# Editing a nanobody against a Paenibacillus HicA family toxin

The target was a type II toxin-antitoxin system HicA family toxin from Paenibacillus.

Target sequence: MAACDPWKYTNVTGEVFRTLRSLAQKEGFHIPNAPSGEFSIRKGGMSLNFHYSWNQNNGGLTITCLKKPSLIGCPMVKGIADQILRQSGGRPA

Starting nanobody, numbered sequentially rather than by an antibody scheme: QVQLVESGGGLVQAEGSLRLSCLVSGDIGILDIMGWYRQAPGKQREFVARIFFLGLTEYADSVRGRFTISKDNSKKTLYLQMGSLQPEDTAVYYCRLESIRPYWGQGTQVTVSS

Co-folded model of the target and the binder:
């Protein structure tokens, strides 16, 4: 079971996805160079796990938080995802 | 290239208050965690408080309820509001930015007299 409901983003072109992966690396985590996959963020003693699915044809990206610490609510995690996506050129749906 | 500069330390009487500031020069990452640590004479540096993205905070038990960490992203400044100060809070207080690698300030002295 996922920890949160999926979040959807638009305008995720090839250039936006490349920028997203570059920003992830700067933030200390790795997003696979693939249309879908999983990634993890480990920081400050916390671990978060995600699945993503990217439709390159229409620019849709879905991110699902699979695991999170119980002290961190889904709105908090979504806020960070939204910020990263916007900085990369995507738009929350 | 990130630099941290603490300020606001000084001498204060027991039960008094101080507000520490930490100015960050350089870029702060979205997932960066900011915090305060302290080191009393003859002791190891210890965790005091930290603030995560979107405002989640964590405190050492010894300061919970007395200290409040906060930040102002527009000013790139981290704060520590210290209340009900006791002589045991005497230490050099260090600002830390937890990015891909840690960054530390040079510290500011807090001395609490009885």
């Amino acid at each position: 079971m996922a920890a949160c409901d999926p979040w959807k983003y638009t305008n995720v072109t090839g250039e936006v996805f490349r920028t997203l992966r570059s920003l992830a690396q700067k933030e200390g985590f790795h997003i696979p160079n693939a249309p879908s996959g999983e990634f993890s963020i480990r920081k400050g003693g916390m671990s978060l796990n995600f699945h993503y699915s990217w439709n390159q044809n229409n620019g849709g990206l879905t991110i699902t938080c699979l695991k999170k610490p119980s002290l961190i609510g889904c709105p908090m995690v979504k806020g960070i995802a939204d910020q990263i996506l916007r900085q990369s050129g995507g738009r929350p749906a | 290239q990130v630099q941290l500069v603490e300020s606001g330390g000084g001498l204060v009487q027991a039960e008094g208050s101080l507000r520490l500031s930490c100015l960050v020069s350089g870029d702060i990452g979205i997932l960066d965690i900011m915090g305060w640590y302290r080191q009393a004479p003859g002791k190891q540096r210890e965790f005091v408080a930290r603030i995560f993205f979107l405002g989640l905070t964590e405190y050492a038990d010894s300061v919970r309820g007395r200290f409040t960490i906060s930040k102002d992203n527009s000013k790139k400044t981290l704060y520590l509001q210290m209340g009900s100060l006791q002589p045991e809070d005497t230490a050099v207080y260090y600002c830390r930015l937890e990015s891909i690698r840690p960054y530390w300030g040079q510290g500011t002295q807090v001395t609490v007299s009885s």

The structures and binding effects described here, however plausible, were computed and not measured.

## 1. I30M and L56V

In the binder's CDR1 loop, I30 lay against target E27, I80, Q83 and I84 and hydrogen-bonded to E27 through its backbone. In CDR2, L56 touched target I72 and M76. For the I30M/L56V variant, the interface was predicted to bind worse than at the start. No reliable pose emerged to explain why, and the starting design remained the current lead.

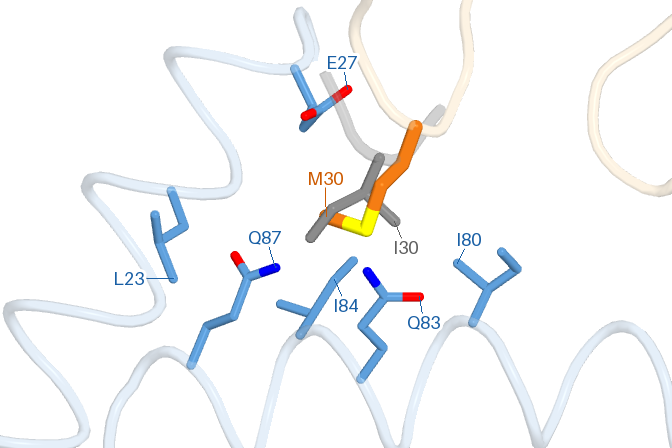
Binder edit I30M, with the old side chain in gray, the new one in orange and target residues including E27, I80, Q83 and I84 in blue. In every panel, a dashed line is a polar contact in that particular model; the discussion ignores those that don't recur across predictions.

## 2. G29I, F52Y and L56F

Binder G29 in CDR1 grazed target E27, while in CDR2, F52 rested on target M46 and L56 on I72 and M76. These edits left the binder's modelled hold far looser than the current lead's. The candidate could not be placed reliably. All three side chains grew, so crowding was one possible cause.

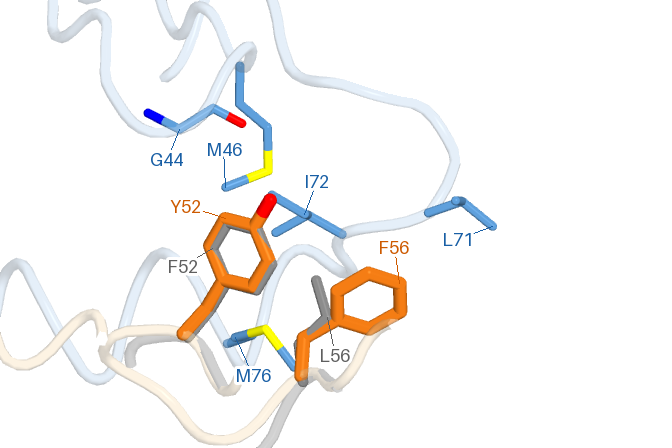
L56F and F52Y laid onto the earlier design's pose, near target M46, L71, I72 and M76.

## 3. I30L and L56V

Binder I30 contacted target E27, I80, Q83 and I84, and L56 reached target I72 and M76. Together the substitutions reduced predicted affinity. L30 kept the backbone bond to E27 but packed only against Q83 and I84, V56 found no lasting contact, and binder S99 lost its backbone bond to target K43. Valine may have been too short to reach the hydrophobic patch, though its effect was not isolated.

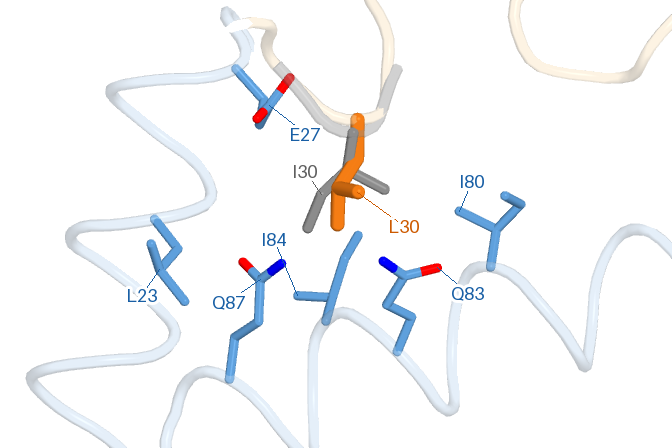
I30L beside target E27, I80, Q83 and I84.

## 4. G29Y and I100R

Binder G29 only brushed target E27, and I100 in CDR3 leaned on target K26. Once G29Y and I100R were made, the computed interaction was strengthened, and this candidate became the current lead.

Y29 lay against target K26 and E27, R100 kept the K26 contact, and binder D32 no longer sat close to the like-charged E27. The tyrosine ring plausibly added packing where glycine had no side chain to offer, although this candidate alone could not separate the two edits.

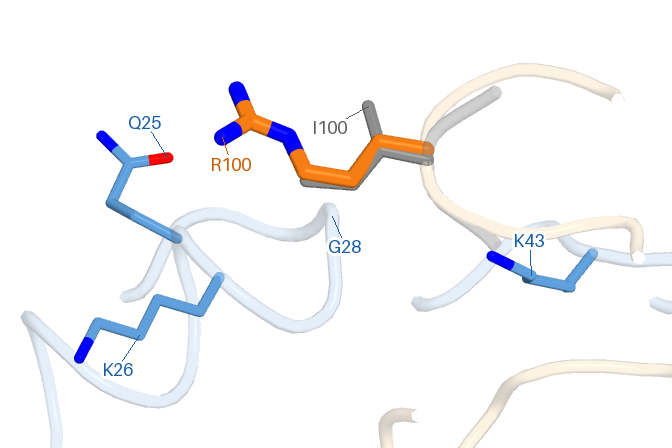
I100R with target Q25, K26, G28 and K43.

## 5. I33Y, L56V and R100Q

Binder I33 in CDR1 rested on target K43, L56 now only skimmed target L71, I72 and M76, and R100 touched target K26. With these three edits, the candidate was predicted to rank far below the current lead as a binder. Its pose was too uncertain to assign the loss to any one edit.

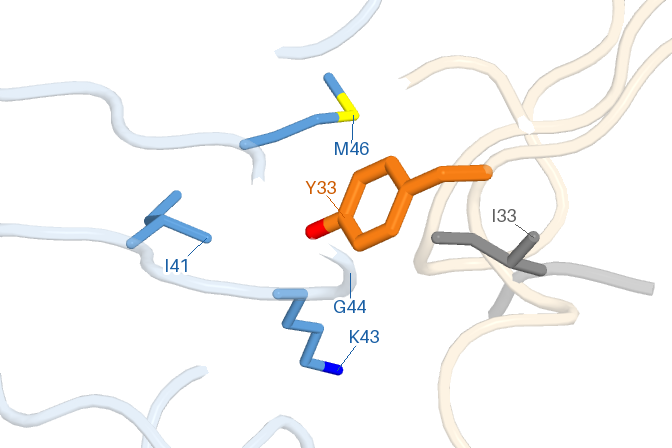
I33Y near target I41, K43, G44 and M46.

## 6. L31T

Binder L31 in CDR1 nestled among target E27, F29, I41, K43 and I80, with a backbone hydrogen bond to E27. The L31T variant was predicted to bind worse than the current lead.

T31 added hydrogen bonds to E27 and K43 but packed only against E27. Among other shifts, binder F53 left target I80, and CDR3 lost its bonds to target K43 and G44. The new polar bonds apparently could not repay the loss of leucine from a largely hydrophobic pocket.

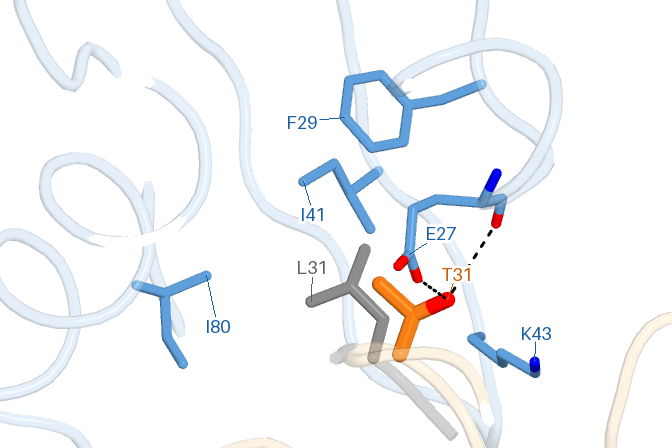
L31T among target E27, F29, I41, K43 and I80.

## 7. F52I

Binder F52 in CDR2 lay against target M46. F52I left the predicted hold on the target tighter, and the candidate became the current lead.

I52 kept the M46 contact, while binder F53 gained packing against target I72 and binder E98 against K43. The compact, branched side chain may have let its neighbours settle more closely. The contacts explained the gain only partly, since binder D32 lost its salt bridge to K43 and again sat near target E27.

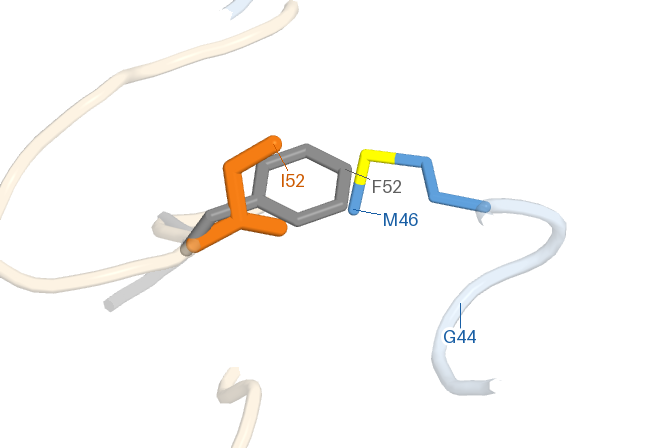
F52I next to target G44 and M46.

## 8. I33E, I52L and S99D

Binder I33 touched target K43, I52 touched target M46, and S99 in CDR3 bonded to K43 through its backbone. The substitutions sharply reduced predicted affinity, and no dependable pose was found. Two acids near a lysine might look attractive, but they also joined binder D32 and E98, so repulsion or the cost of burying charge may have contributed.

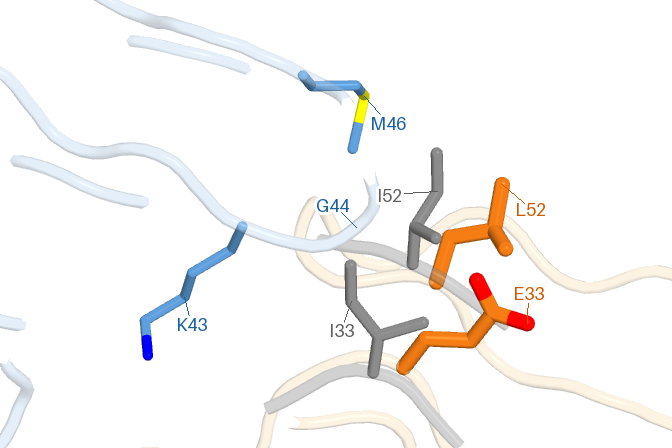
I33E and I52L with target K43, G44 and M46.

## 9. I30L and L31T

Binder I30 lay on target Q83 and I84, and L31 sat among target E27, F29, I41, K43 and I80. Once both edits were made, the modelled interaction was severely undermined.

L30 added contact with I80, T31 hydrogen-bonded to E27 and K43, and binder D32 regained its salt bridge, while binder S99 lost its bond to K43. As in candidate 6, threonine gave up F29, I41 and I80, which was the likeliest cause.

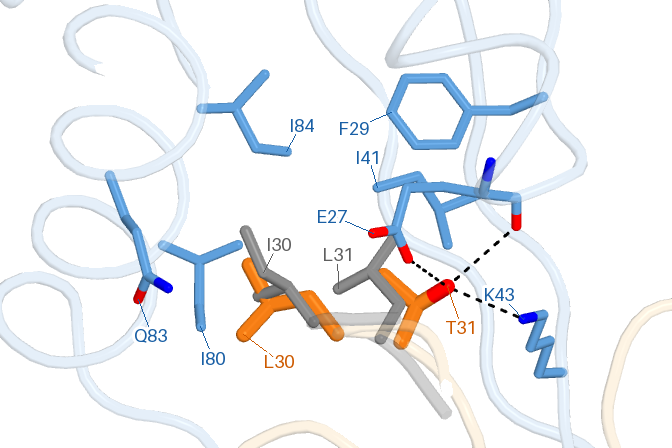
L31T and I30L facing target E27, F29, I41, I80 and I84.

## 10. I30L, G55D and E98D

Binder I30 touched target Q83 and I84, and G55 in CDR2 had no stable partner. E98 in CDR3 lay against target K43 and hydrogen-bonded to the backbone of G44. With these edits, the candidate was expected to rank above the current lead as a binder, and it took that place.

L30 kept the same contacts, D55 grazed target M76, and D98 rested on G44. Binder D32 recovered its K43 salt bridge and L56 gained target I72, while F53 left target M46 and S99 lost its K43 bond. The gains may have outweighed the losses, but no single edit could be credited.

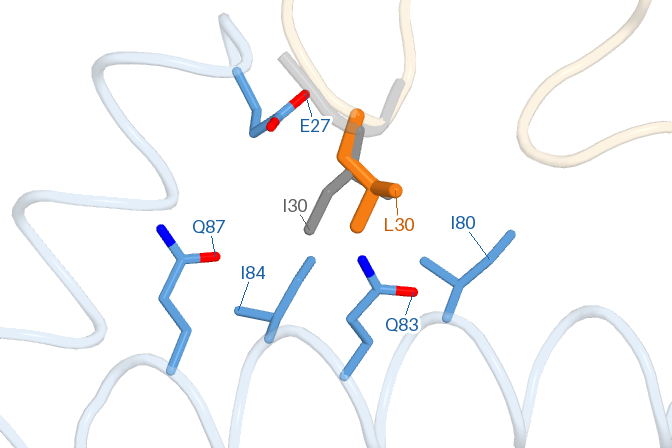
I30L alongside target E27, I80, Q83 and I84.

## 11. R50I

Binder R50 in CDR2 hydrogen-bonded to the backbone of target G44. For the R50I variant, the interface was predicted to bind far worse than the current lead's.

I50 made no lasting contact. Binder I52 came off target M46 and L56 off I72, although F53 and L54 gained packing. An isoleucine side chain cannot donate a hydrogen bond, and the arginine's bond had probably helped hold CDR2 in position.

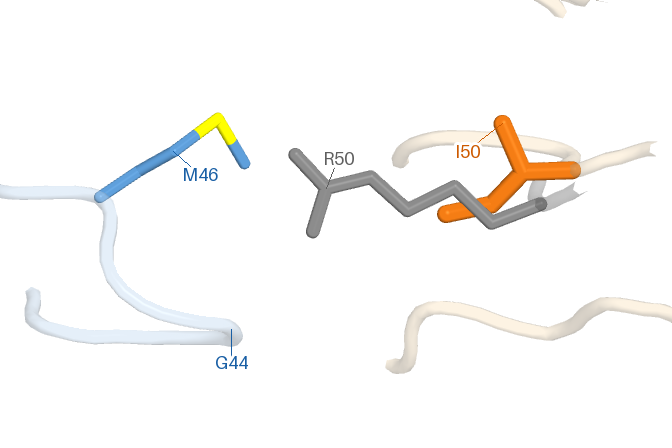
R50I near target G44 and M46.

## 12. Y29G

Binder Y29 rested on target K26, and this edit restored the starting glycine. Y29G left the computed hold looser than the current lead's. G29 only brushed target E27, and binder L54 lost target I80, though L31 gained a backbone bond to target K43. This single edit suggested that the tyrosine contributed in its own right, probably by covering the lysine's hydrocarbon stem.

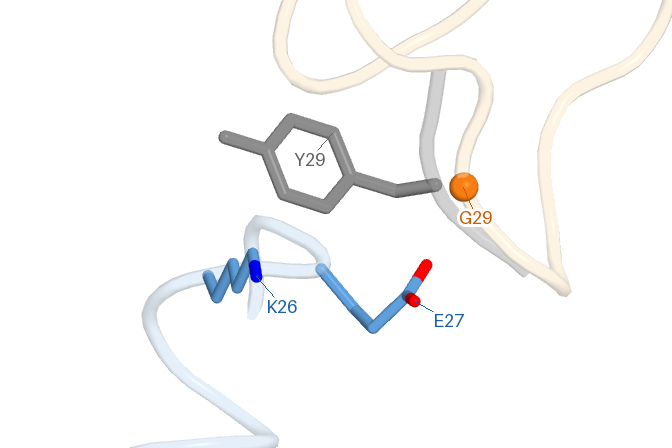
Y29G beside target K26 and E27.

## 13. I33M and S99T

Binder I33 lay against target K43, which S99 now only skimmed. The two substitutions greatly reduced predicted affinity. Both were chemically modest, and without a trustworthy pose the contacts offered no explanation.

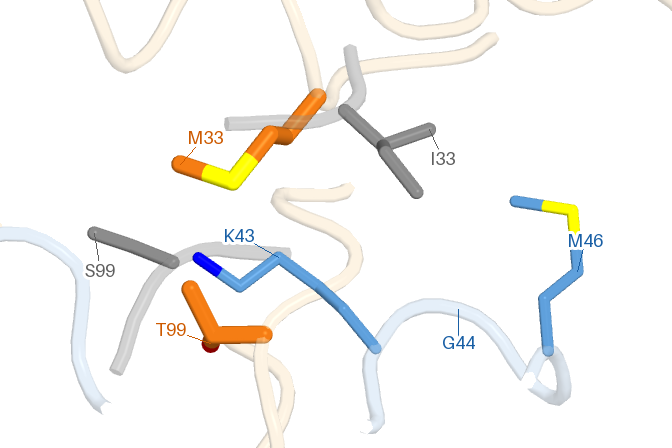
I33M and S99T laid onto the earlier design's pose, with target K43, G44 and M46.

## 14. E58F

Binder E58 in CDR2 made only glancing contact with target L71. Once E58F was made, the predicted interaction was badly undermined.

F58 did pack against L71, and binder I33 and L54 gained contacts. However, binder L56 lost target L71 and I72, and R50 lost its bond to target G44. The ring seemed to have won its contact by displacing more useful ones.

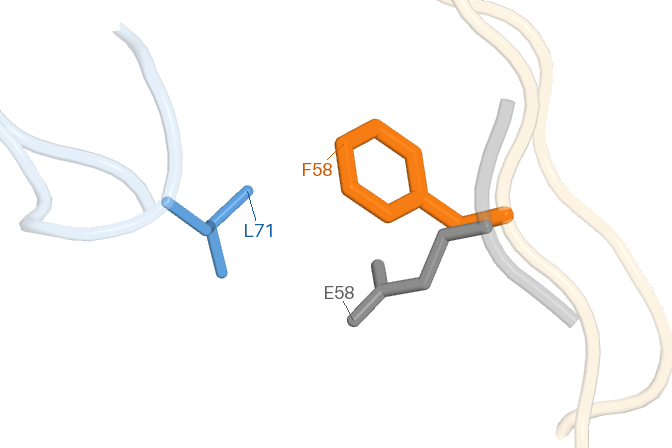
E58F next to target L71.

## 15. Y29G and L56K

Binder Y29 touched target K26, and L56 covered target L71, I72 and M76. With Y29G and L56K, the candidate was predicted to rank below the current lead.

G29 grazed target E27, K56 kept only M76, and binder L31 lost target I80, while F53 and L54 gained packing. Lysine seemed a poor match for a hydrophobic patch, but Y29G alone had also done worse, so the cost of L56K remained unclear.

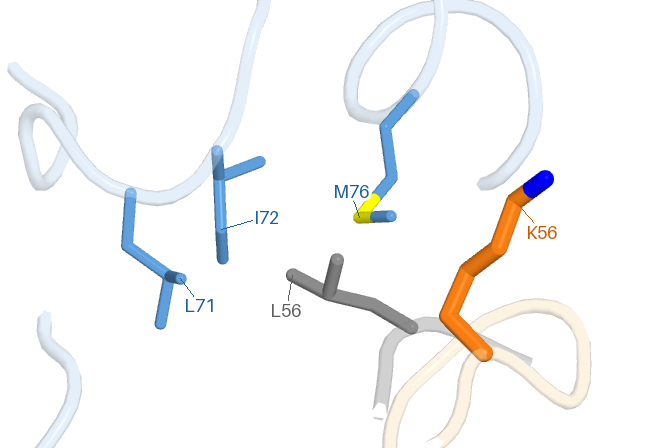
L56K with target L71, I72 and M76.

## 16. Y29G, I52M and F53L

Binder Y29 leaned on target K26, I52 on target M46, and F53 in CDR2 on target L48, I72 and I80. This variant was modelled as binding far worse than the current lead, and its placement was uncertain. The drop exceeded that for Y29G alone, suggesting that one or both CDR2 edits added to it.

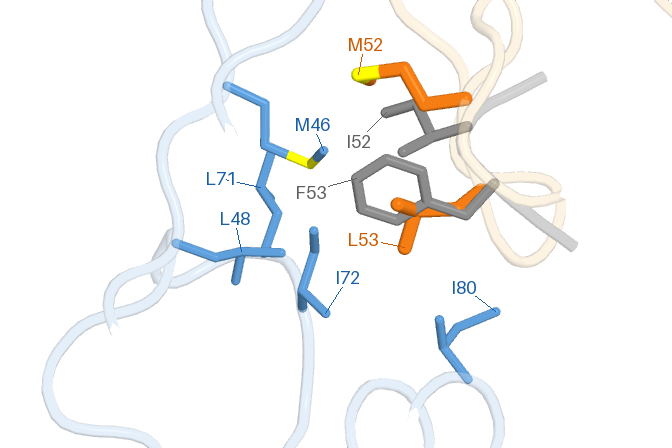
F53L and I52M among target M46, L48, I72 and I80.

## 17. L30F and F53V

Binder L30 contacted target Q83 and I84, while F53 spanned target L48, I72 and I80. The pair left the predicted hold looser than the current lead's.

F30 added I80, but V53 retained only I80. Binder L31 lost I80 and L56 lost I72, though L54 gained target G79. Valine was probably too small to replace the ring, and F30 may also have crowded L31.

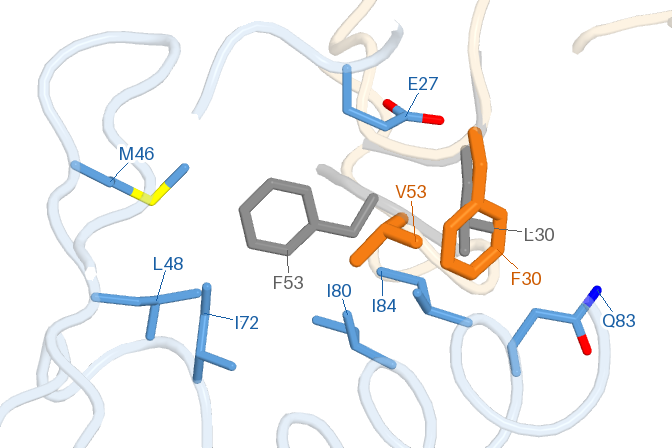
L30F and F53V with target L48, I72, I80, Q83 and I84.

## 18. L31N

Binder L31 sat against target E27, F29, I41 and I80, with its backbone bonded to E27. The L31N substitution strongly reduced predicted affinity. No reliable pose was obtained, but the result agreed with L31T: a polar side chain appeared ill suited to this hydrophobic pocket.

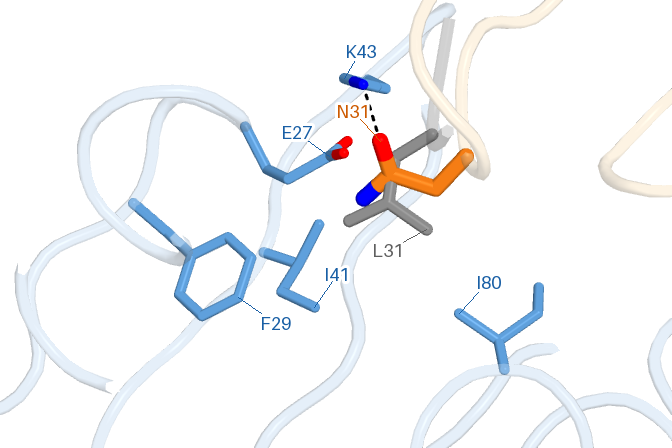
L31N among target E27, F29, I41, K43 and I80.

## The final design

Candidate 10 was the best overall and was predicted to bind far better than the start. It carried G29Y, I30L, F52I, G55D, E98D and I100R, and its interface was modelled with confidence.

Final sequence: QVQLVESGGGLVQAEGSLRLSCLVSGDIYLLDIMGWYRQAPGKQREFVARIIFLDLTEYADSVRGRFTISKDNSKKTLYLQMGSLQPEDTAVYYCRLDSRRPYWGQGTQVTVSS

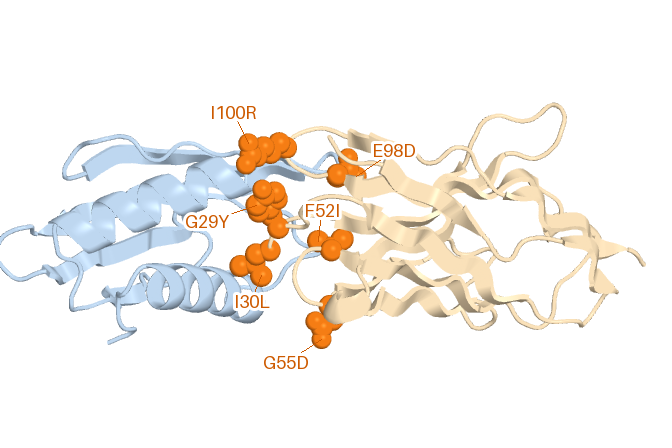
The whole final complex, with the target pale blue, the binder pale orange and side chains that differ from the start as orange spheres.

## What the predictions favored

In CDR1, the predictions favored tyrosine over glycine at binder position 29, against target K26, and leucine at 31, among target F29, I41 and I80. An aliphatic residue at 30 covered target Q83 and I84, and the backbones of 30 and 31 both bonded to target E27. Binder D32 and I33 met target K43 with a salt bridge and packing, respectively.

In CDR2, they favored arginine at 50 for its bond to target G44, and isoleucine over phenylalanine at 52, against target M46. Binder F53, L54 and L56 covered the hydrophobic surface formed by target L48, L71, I72, M76 and I80. In CDR3, D98 and R100 touched target G44 and K26, though neither was tested alone.

The clearest things to avoid were a polar residue at 31, removal of R50 or Y29, and phenylalanine at 58. Every candidate that changed I33, F53, L56 or S99 also fared worse, always alongside other edits. Added hydrogen bonds or packing did not improve predicted binding when they came at the expense of the L31 pocket or the R50 bond.